# Editing a minibinder against the thioesterase FadM

The target is the bacterial long-chain acyl-CoA thioesterase FadM.

Target sequence: MTHTHPALAPFPVVIEFDIGWSDMDSFDHVSNLEYFRYFQDARLNYIARTGWLDTKRELGLGPILKSTSATYRKPLKYPDHVWVGVRAADVQVDRVTFEHKLVSRSWDAVACEGLATVVSYDYRSECKTALPERVRKVIEELEASIK

Starting binder sequence: SDYLENMILVIEEKDDDTVLVTFDSGGFGEQVAESEVAEGVTAAELLDLVNKDANFRISIEADDDGEYVTIEIFDVDPDTDEETLLLSIEFAKN

All structures and binding effects described here are computed predictions, not laboratory measurements.

## The binder's helix end and pairing strand

The first candidate carries N51->Q, which is predicted to be neutral. At the end of the binder's helix, either amide side chain rests against target F27. A hydrogen bond and a salt bridge appear elsewhere without a net gain, so the starting design remains the incumbent, the design on which the next edit is made.

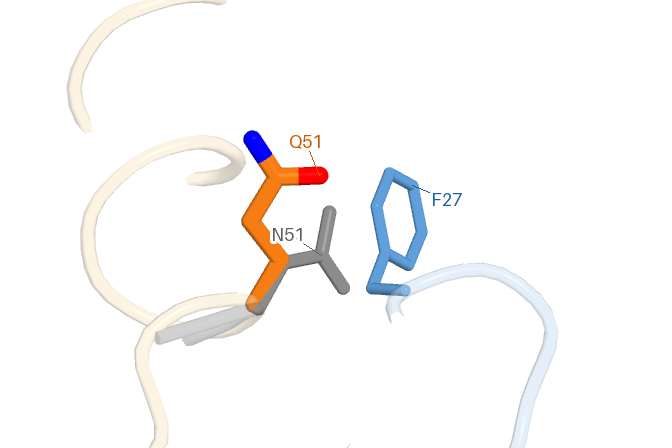
N51->Q beside target F27, with the old side chain gray, the new one orange and the target blue. The close-ups each come from a single predicted structure, whose polar contacts are dashed; some don't hold up in repeat predictions, and the text doesn't count them.

With I58->Q, computed binding goes up, and this candidate becomes the incumbent. Position 58 lies in binder strand 4, which pairs backbone to backbone with a target strand. Isoleucine leans against target F36 and Y72, whereas glutamine hydrogen-bonds to target N32 and Y72 and keeps the backbone bond to A70. Binder N51, S59 and I60 also gain contacts. A reasonable inference is that this partly aromatic site has polar groups that an amide can satisfy and a hydrocarbon cannot.

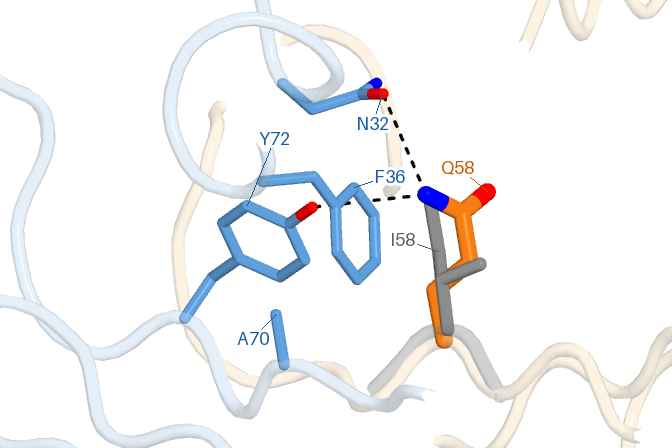
I58->Q among target N32, F36, A70 and Y72.

## The binder's loops

The next candidate combines D2->R, Y3->F and D64->V and is predicted to diminish binding. In the binder's N-terminal loop, R2 loses the aspartate's faint contacts, and F3 meets only target I64 where tyrosine also reaches L65 and K66. In the loop after strand 4, binder D64 forms salt bridges with target K66, R95 and K128, which valine cannot replace. Removing an acid from this basic patch is a plausible cost, though the edits are not tested separately.

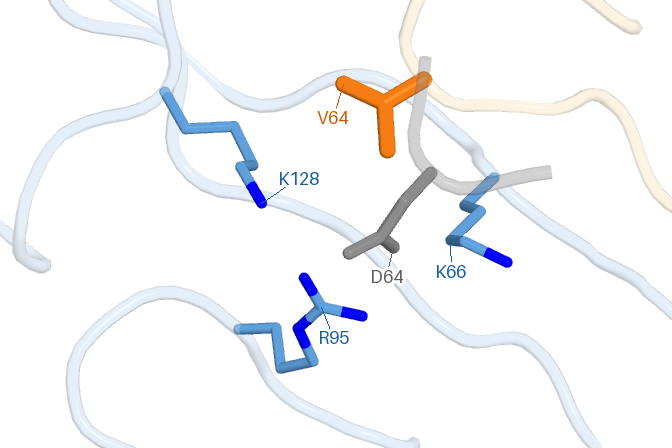
D64->V near target K66, R95 and K128.

Computed binding goes down sharply with D53->G. In the loop after the binder's helix, aspartate nestles against target H29, N32 and P75. With glycine, the binder cannot be placed reliably, so there are no new contacts to compare. Glycine removes the side chain and frees the backbone, and either effect could unsettle this loop.

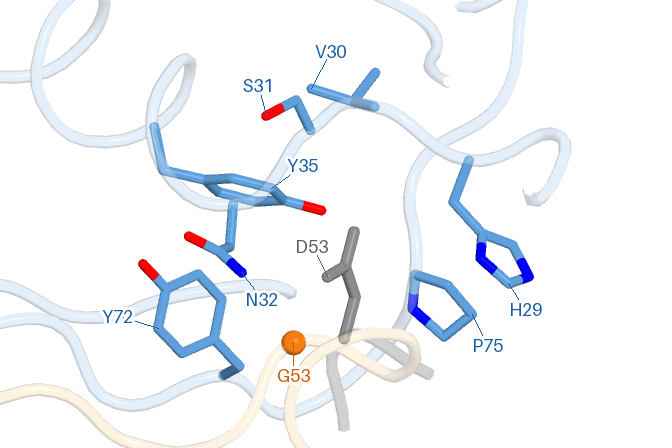
D53->G, laid onto the incumbent's pose, near target H29, N32, Y72 and P75.

## The binder's fifth and first strands

D75->Y, in binder strand 5, is predicted to be neutral. Neither residue makes lasting contact with the target, so the added ring probably has nothing to engage. The incumbent stays.

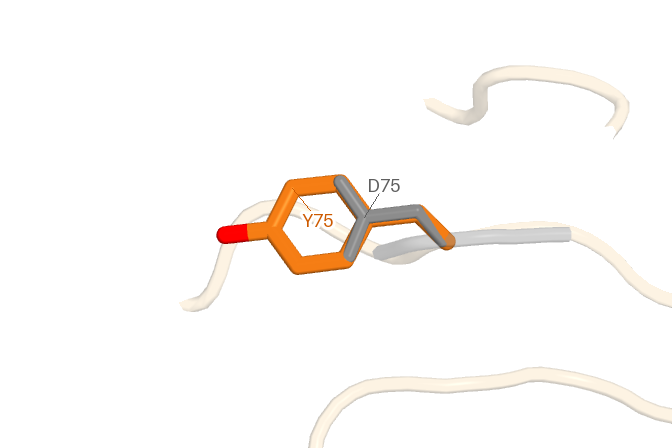
D75->Y, with no target residue near enough to draw.

A candidate with L9->Y scores about level with the incumbent and is not kept. Both side chains extend from binder strand 1 to target L33. Elsewhere, binder Q58 gains packing against target Y72 while binder M7 loses target T68.

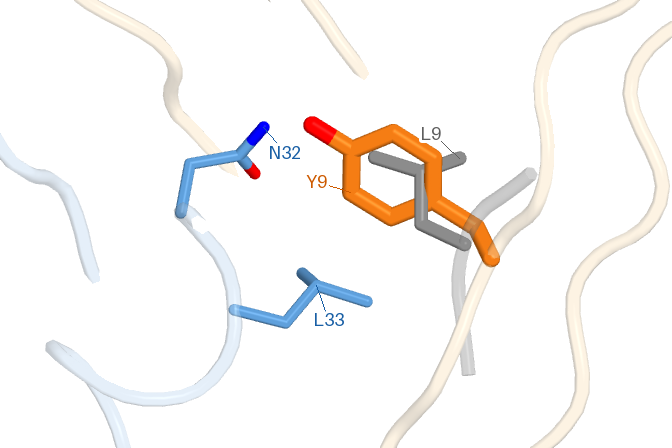
L9->Y beside target N32 and L33.

At the same position, L9->W leaves computed binding essentially unchanged. Tryptophan reaches target F36 as well as L33, and binder Q58 again settles against target Y72, but binder D64 loses its salt bridge to target R95. Position 9 seems to tolerate larger side chains without rewarding them, and leucine stays.

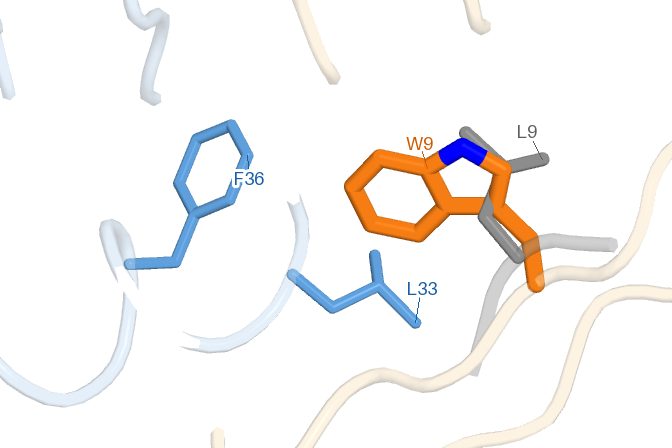
L9->W beside target L33 and F36.

One residue earlier, I8->N is predicted to be neutral. Asparagine meets target L33 more fully than isoleucine does, while the hydrogen bond from binder Q58 to target Y72 disappears. The edit is not carried forward.

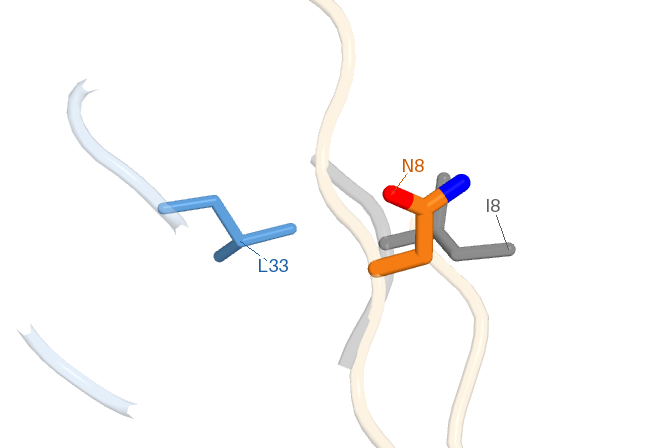
I8->N next to target L33.

## The target's pairing strand and its surroundings

Together, L4->I, F56->V and V76->T are predicted to be strongly deleterious. Binder loop residue L4 lies across target L65, K66 and S67, whereas isoleucine engages only L65, albeit with a new backbone hydrogen bond. In strand 4, V56 retains target Y72 but loses the phenylalanine's contact with N32. In strand 5, T76 gives up the valine's contact with target T71. Packing thins at all three sites, so no single edit can be blamed.

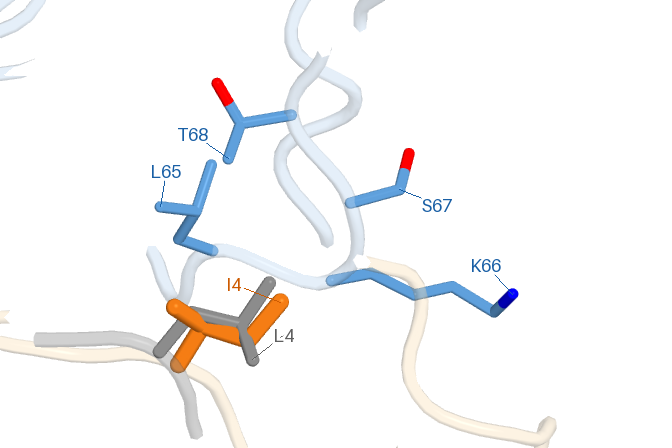
L4->I alongside target L65, K66, S67 and T68.

The candidate bearing K52->R, A54->E and D63->S scores far below the incumbent. The original residues, at the helix end and in the loops flanking strand 4, only graze the target: K52 at H29 and P75, A54 at Y72, R73 and P75, and D63 at K66. No dependable bound arrangement emerges for the candidate, and such light contacts do not explain so large a drop.

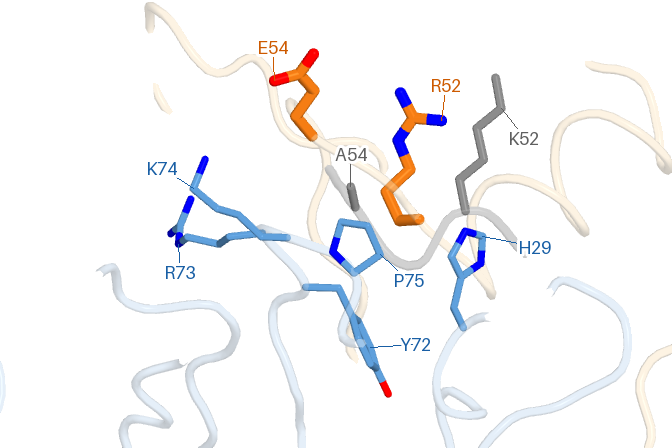
A54->E and K52->R, laid onto the incumbent's pose, near target H29, Y72, R73, K74 and P75.

The combination of M7->F, D53->N and I89->V is predicted to boost binding and becomes the incumbent, retaining Q58. In the N-terminal loop, F7 keeps the methionine's contacts with target F36 and T68 and adds L33, as suits a broad ring on a largely nonpolar surface. Binder N53 preserves the aspartate's packing and adds hydrogen bonds to target H29 and the V30 backbone, perhaps because an amide can donate as well as accept them.

Binder V89, in strand 6, makes no sustained target contact, just like the isoleucine it replaces. Binder E5 now meets target L65, and binder N6 hydrogen-bonds to target Q40. The contacts point toward positions 7 and 53, but the gain belongs to the three edits as a group.

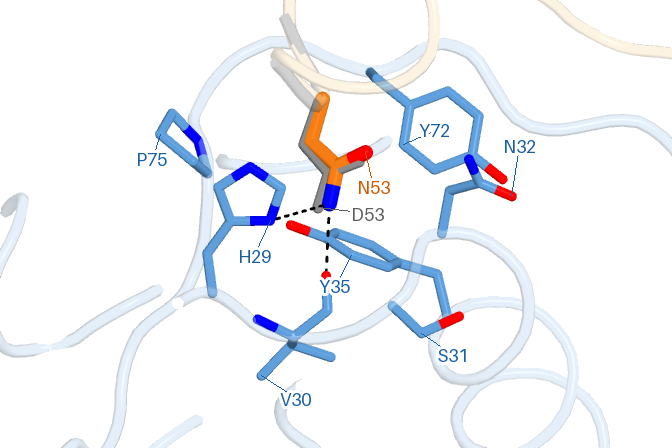
D53->N among target H29, V30, N32 and P75.

With L4->H, R57->I and E61->Q, computed binding goes down steeply. Binder H4 leaves target L65, K66 and S67 and merely brushes Q40. On strand 4, position 57 moves from target T71 to R73, and position 61 trades its K66 salt bridge and S67 contact for target S69. The whole binder shifts, and its N55 loses a backbone bond to target Y72. This suggests slippage along the target strand, although the edit responsible is unknown.

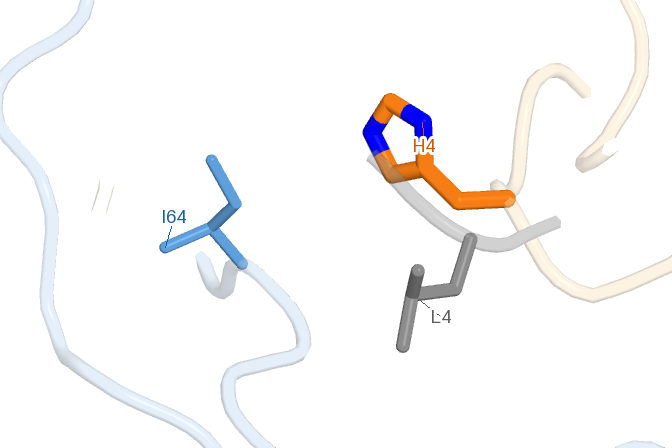
L4->H near target I64, with the old binder laid onto the new pose.

A candidate with F7->M, N53->S and Q58->I scores below the incumbent. Binder M7 holds target F36 but not L33 or T68. Binder S53 hydrogen-bonds to target H29 and N32, yet lacks the V30 bond and retains packing only with P75. Binder I58 lies against target F36 and Y72 without the glutamine's side-chain hydrogen bonds. Two of these edits restore starting residues, so the result agrees with the earlier gains without isolating the effect of serine.

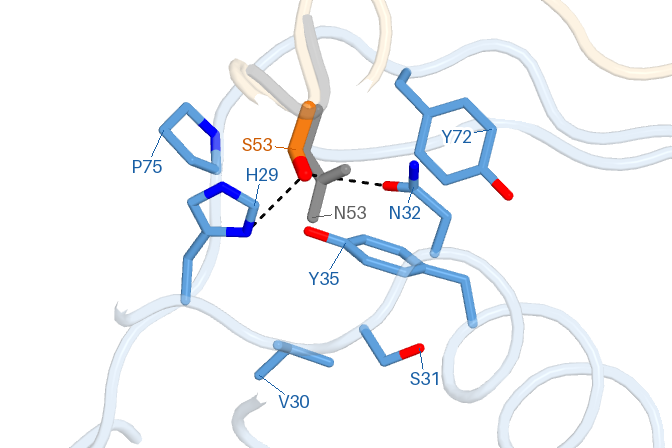
N53->S among target H29, V30, N32 and P75.

The edits E5->A, Q58->A and D81->M are jointly predicted to be deleterious. In the N-terminal loop, A5 only skims target L65, where glutamate makes fuller contact. Binder A58 keeps the backbone bond to target A70 but cannot reach N32, F36 or Y72. In strand 6, M81 forfeits the aspartate's salt bridge to target R73. Any of these losses may contribute.

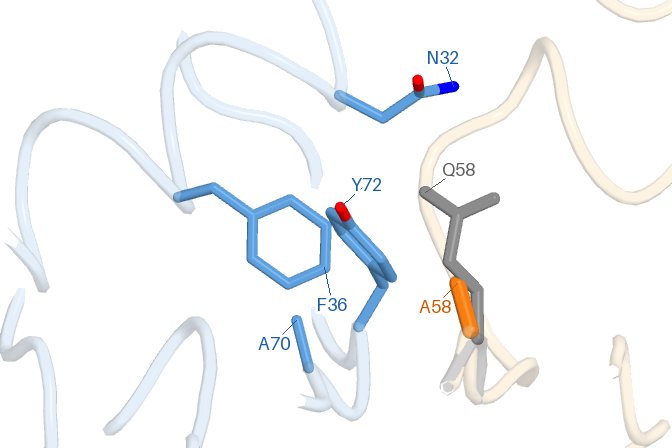
Q58->A among target N32, F36, A70 and Y72.

## The rim of the interface

For I8->Y, computed binding holds steady, and the incumbent is retained. Tyrosine, like isoleucine, makes only glancing contact with target L33. Taken with the asparagine result, this suggests that side-chain identity matters little at this position of binder strand 1.

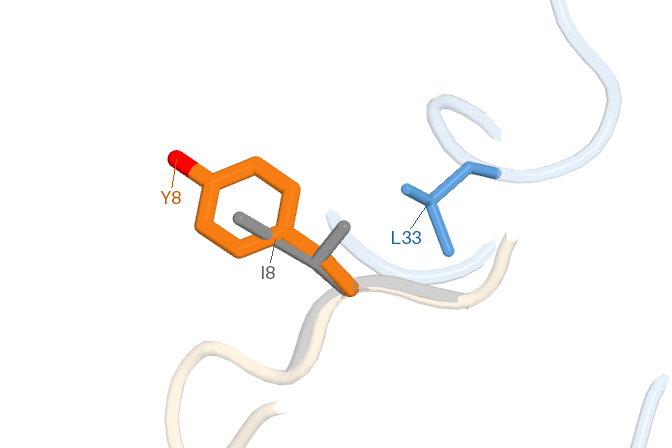
I8->Y next to target L33.

The candidate with D2->G, N55->D and D81->E is predicted to be neutral and is not adopted. Binder G2 loses a hydrogen bond to target Y123 and sits lightly by I64 and L65. Binder D55 keeps the backbone bond to target Y72, and binder E81 keeps the salt bridge to target R73. The latter two edits probably pass because they preserve the groups that make the contacts.

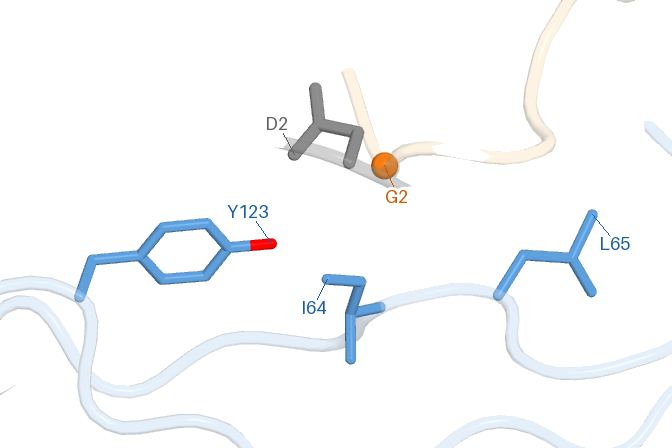
D2->G near target I64, L65 and Y123.

## The interface as a whole

The best design overall carries M7->F, D53->N, I58->Q and I89->V. It scores above the starting design, and its interface is predicted with confidence.

Final binder sequence: SDYLENFILVIEEKDDDTVLVTFDSGGFGEQVAESEVAEGVTAAELLDLVNKNANFRQSIEADDDGEYVTIEIFDVDPDTDEETLLLSVEFAKN

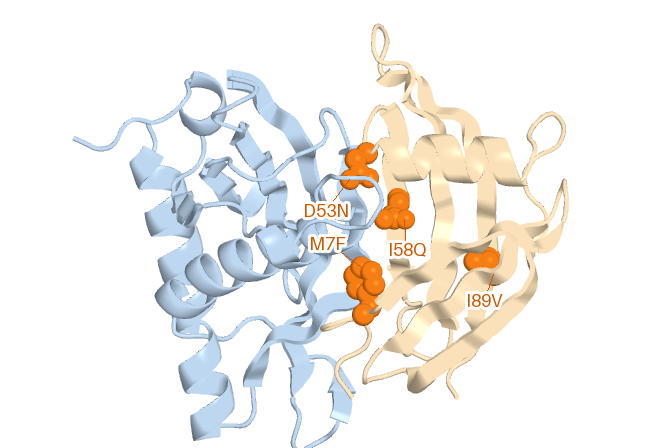
The final complex, with the target pale blue, the binder pale orange and the side chains that differ from the start as orange spheres.

The predictions favor a binder whose residues 55 to 62 pair through their backbone with target K66, T68, A70 and Y72. On that strand, the clearest preference is for glutamine at position 58, long and polar enough to hydrogen-bond to target N32 and Y72. Position 53 appears to need a compact polar side chain beside target H29, and position 7 a broad hydrophobic one over target L33 and F36. Asparagine and phenylalanine fill these roles in the best design, though their support comes from combined edits.

Combined edits likewise favor keeping the packing of binder Y3, L4, F56 and V76, along with acids at positions 61, 64 and 81 facing target K66, R95 and R73. Extra bulk at binder positions 8, 9 and 75 brings no predicted benefit. The predictions argue against glycine at 53, against the joint change to R52, E54 and S63, and against sets of edits that strip packing or negative charge from around the paired strand.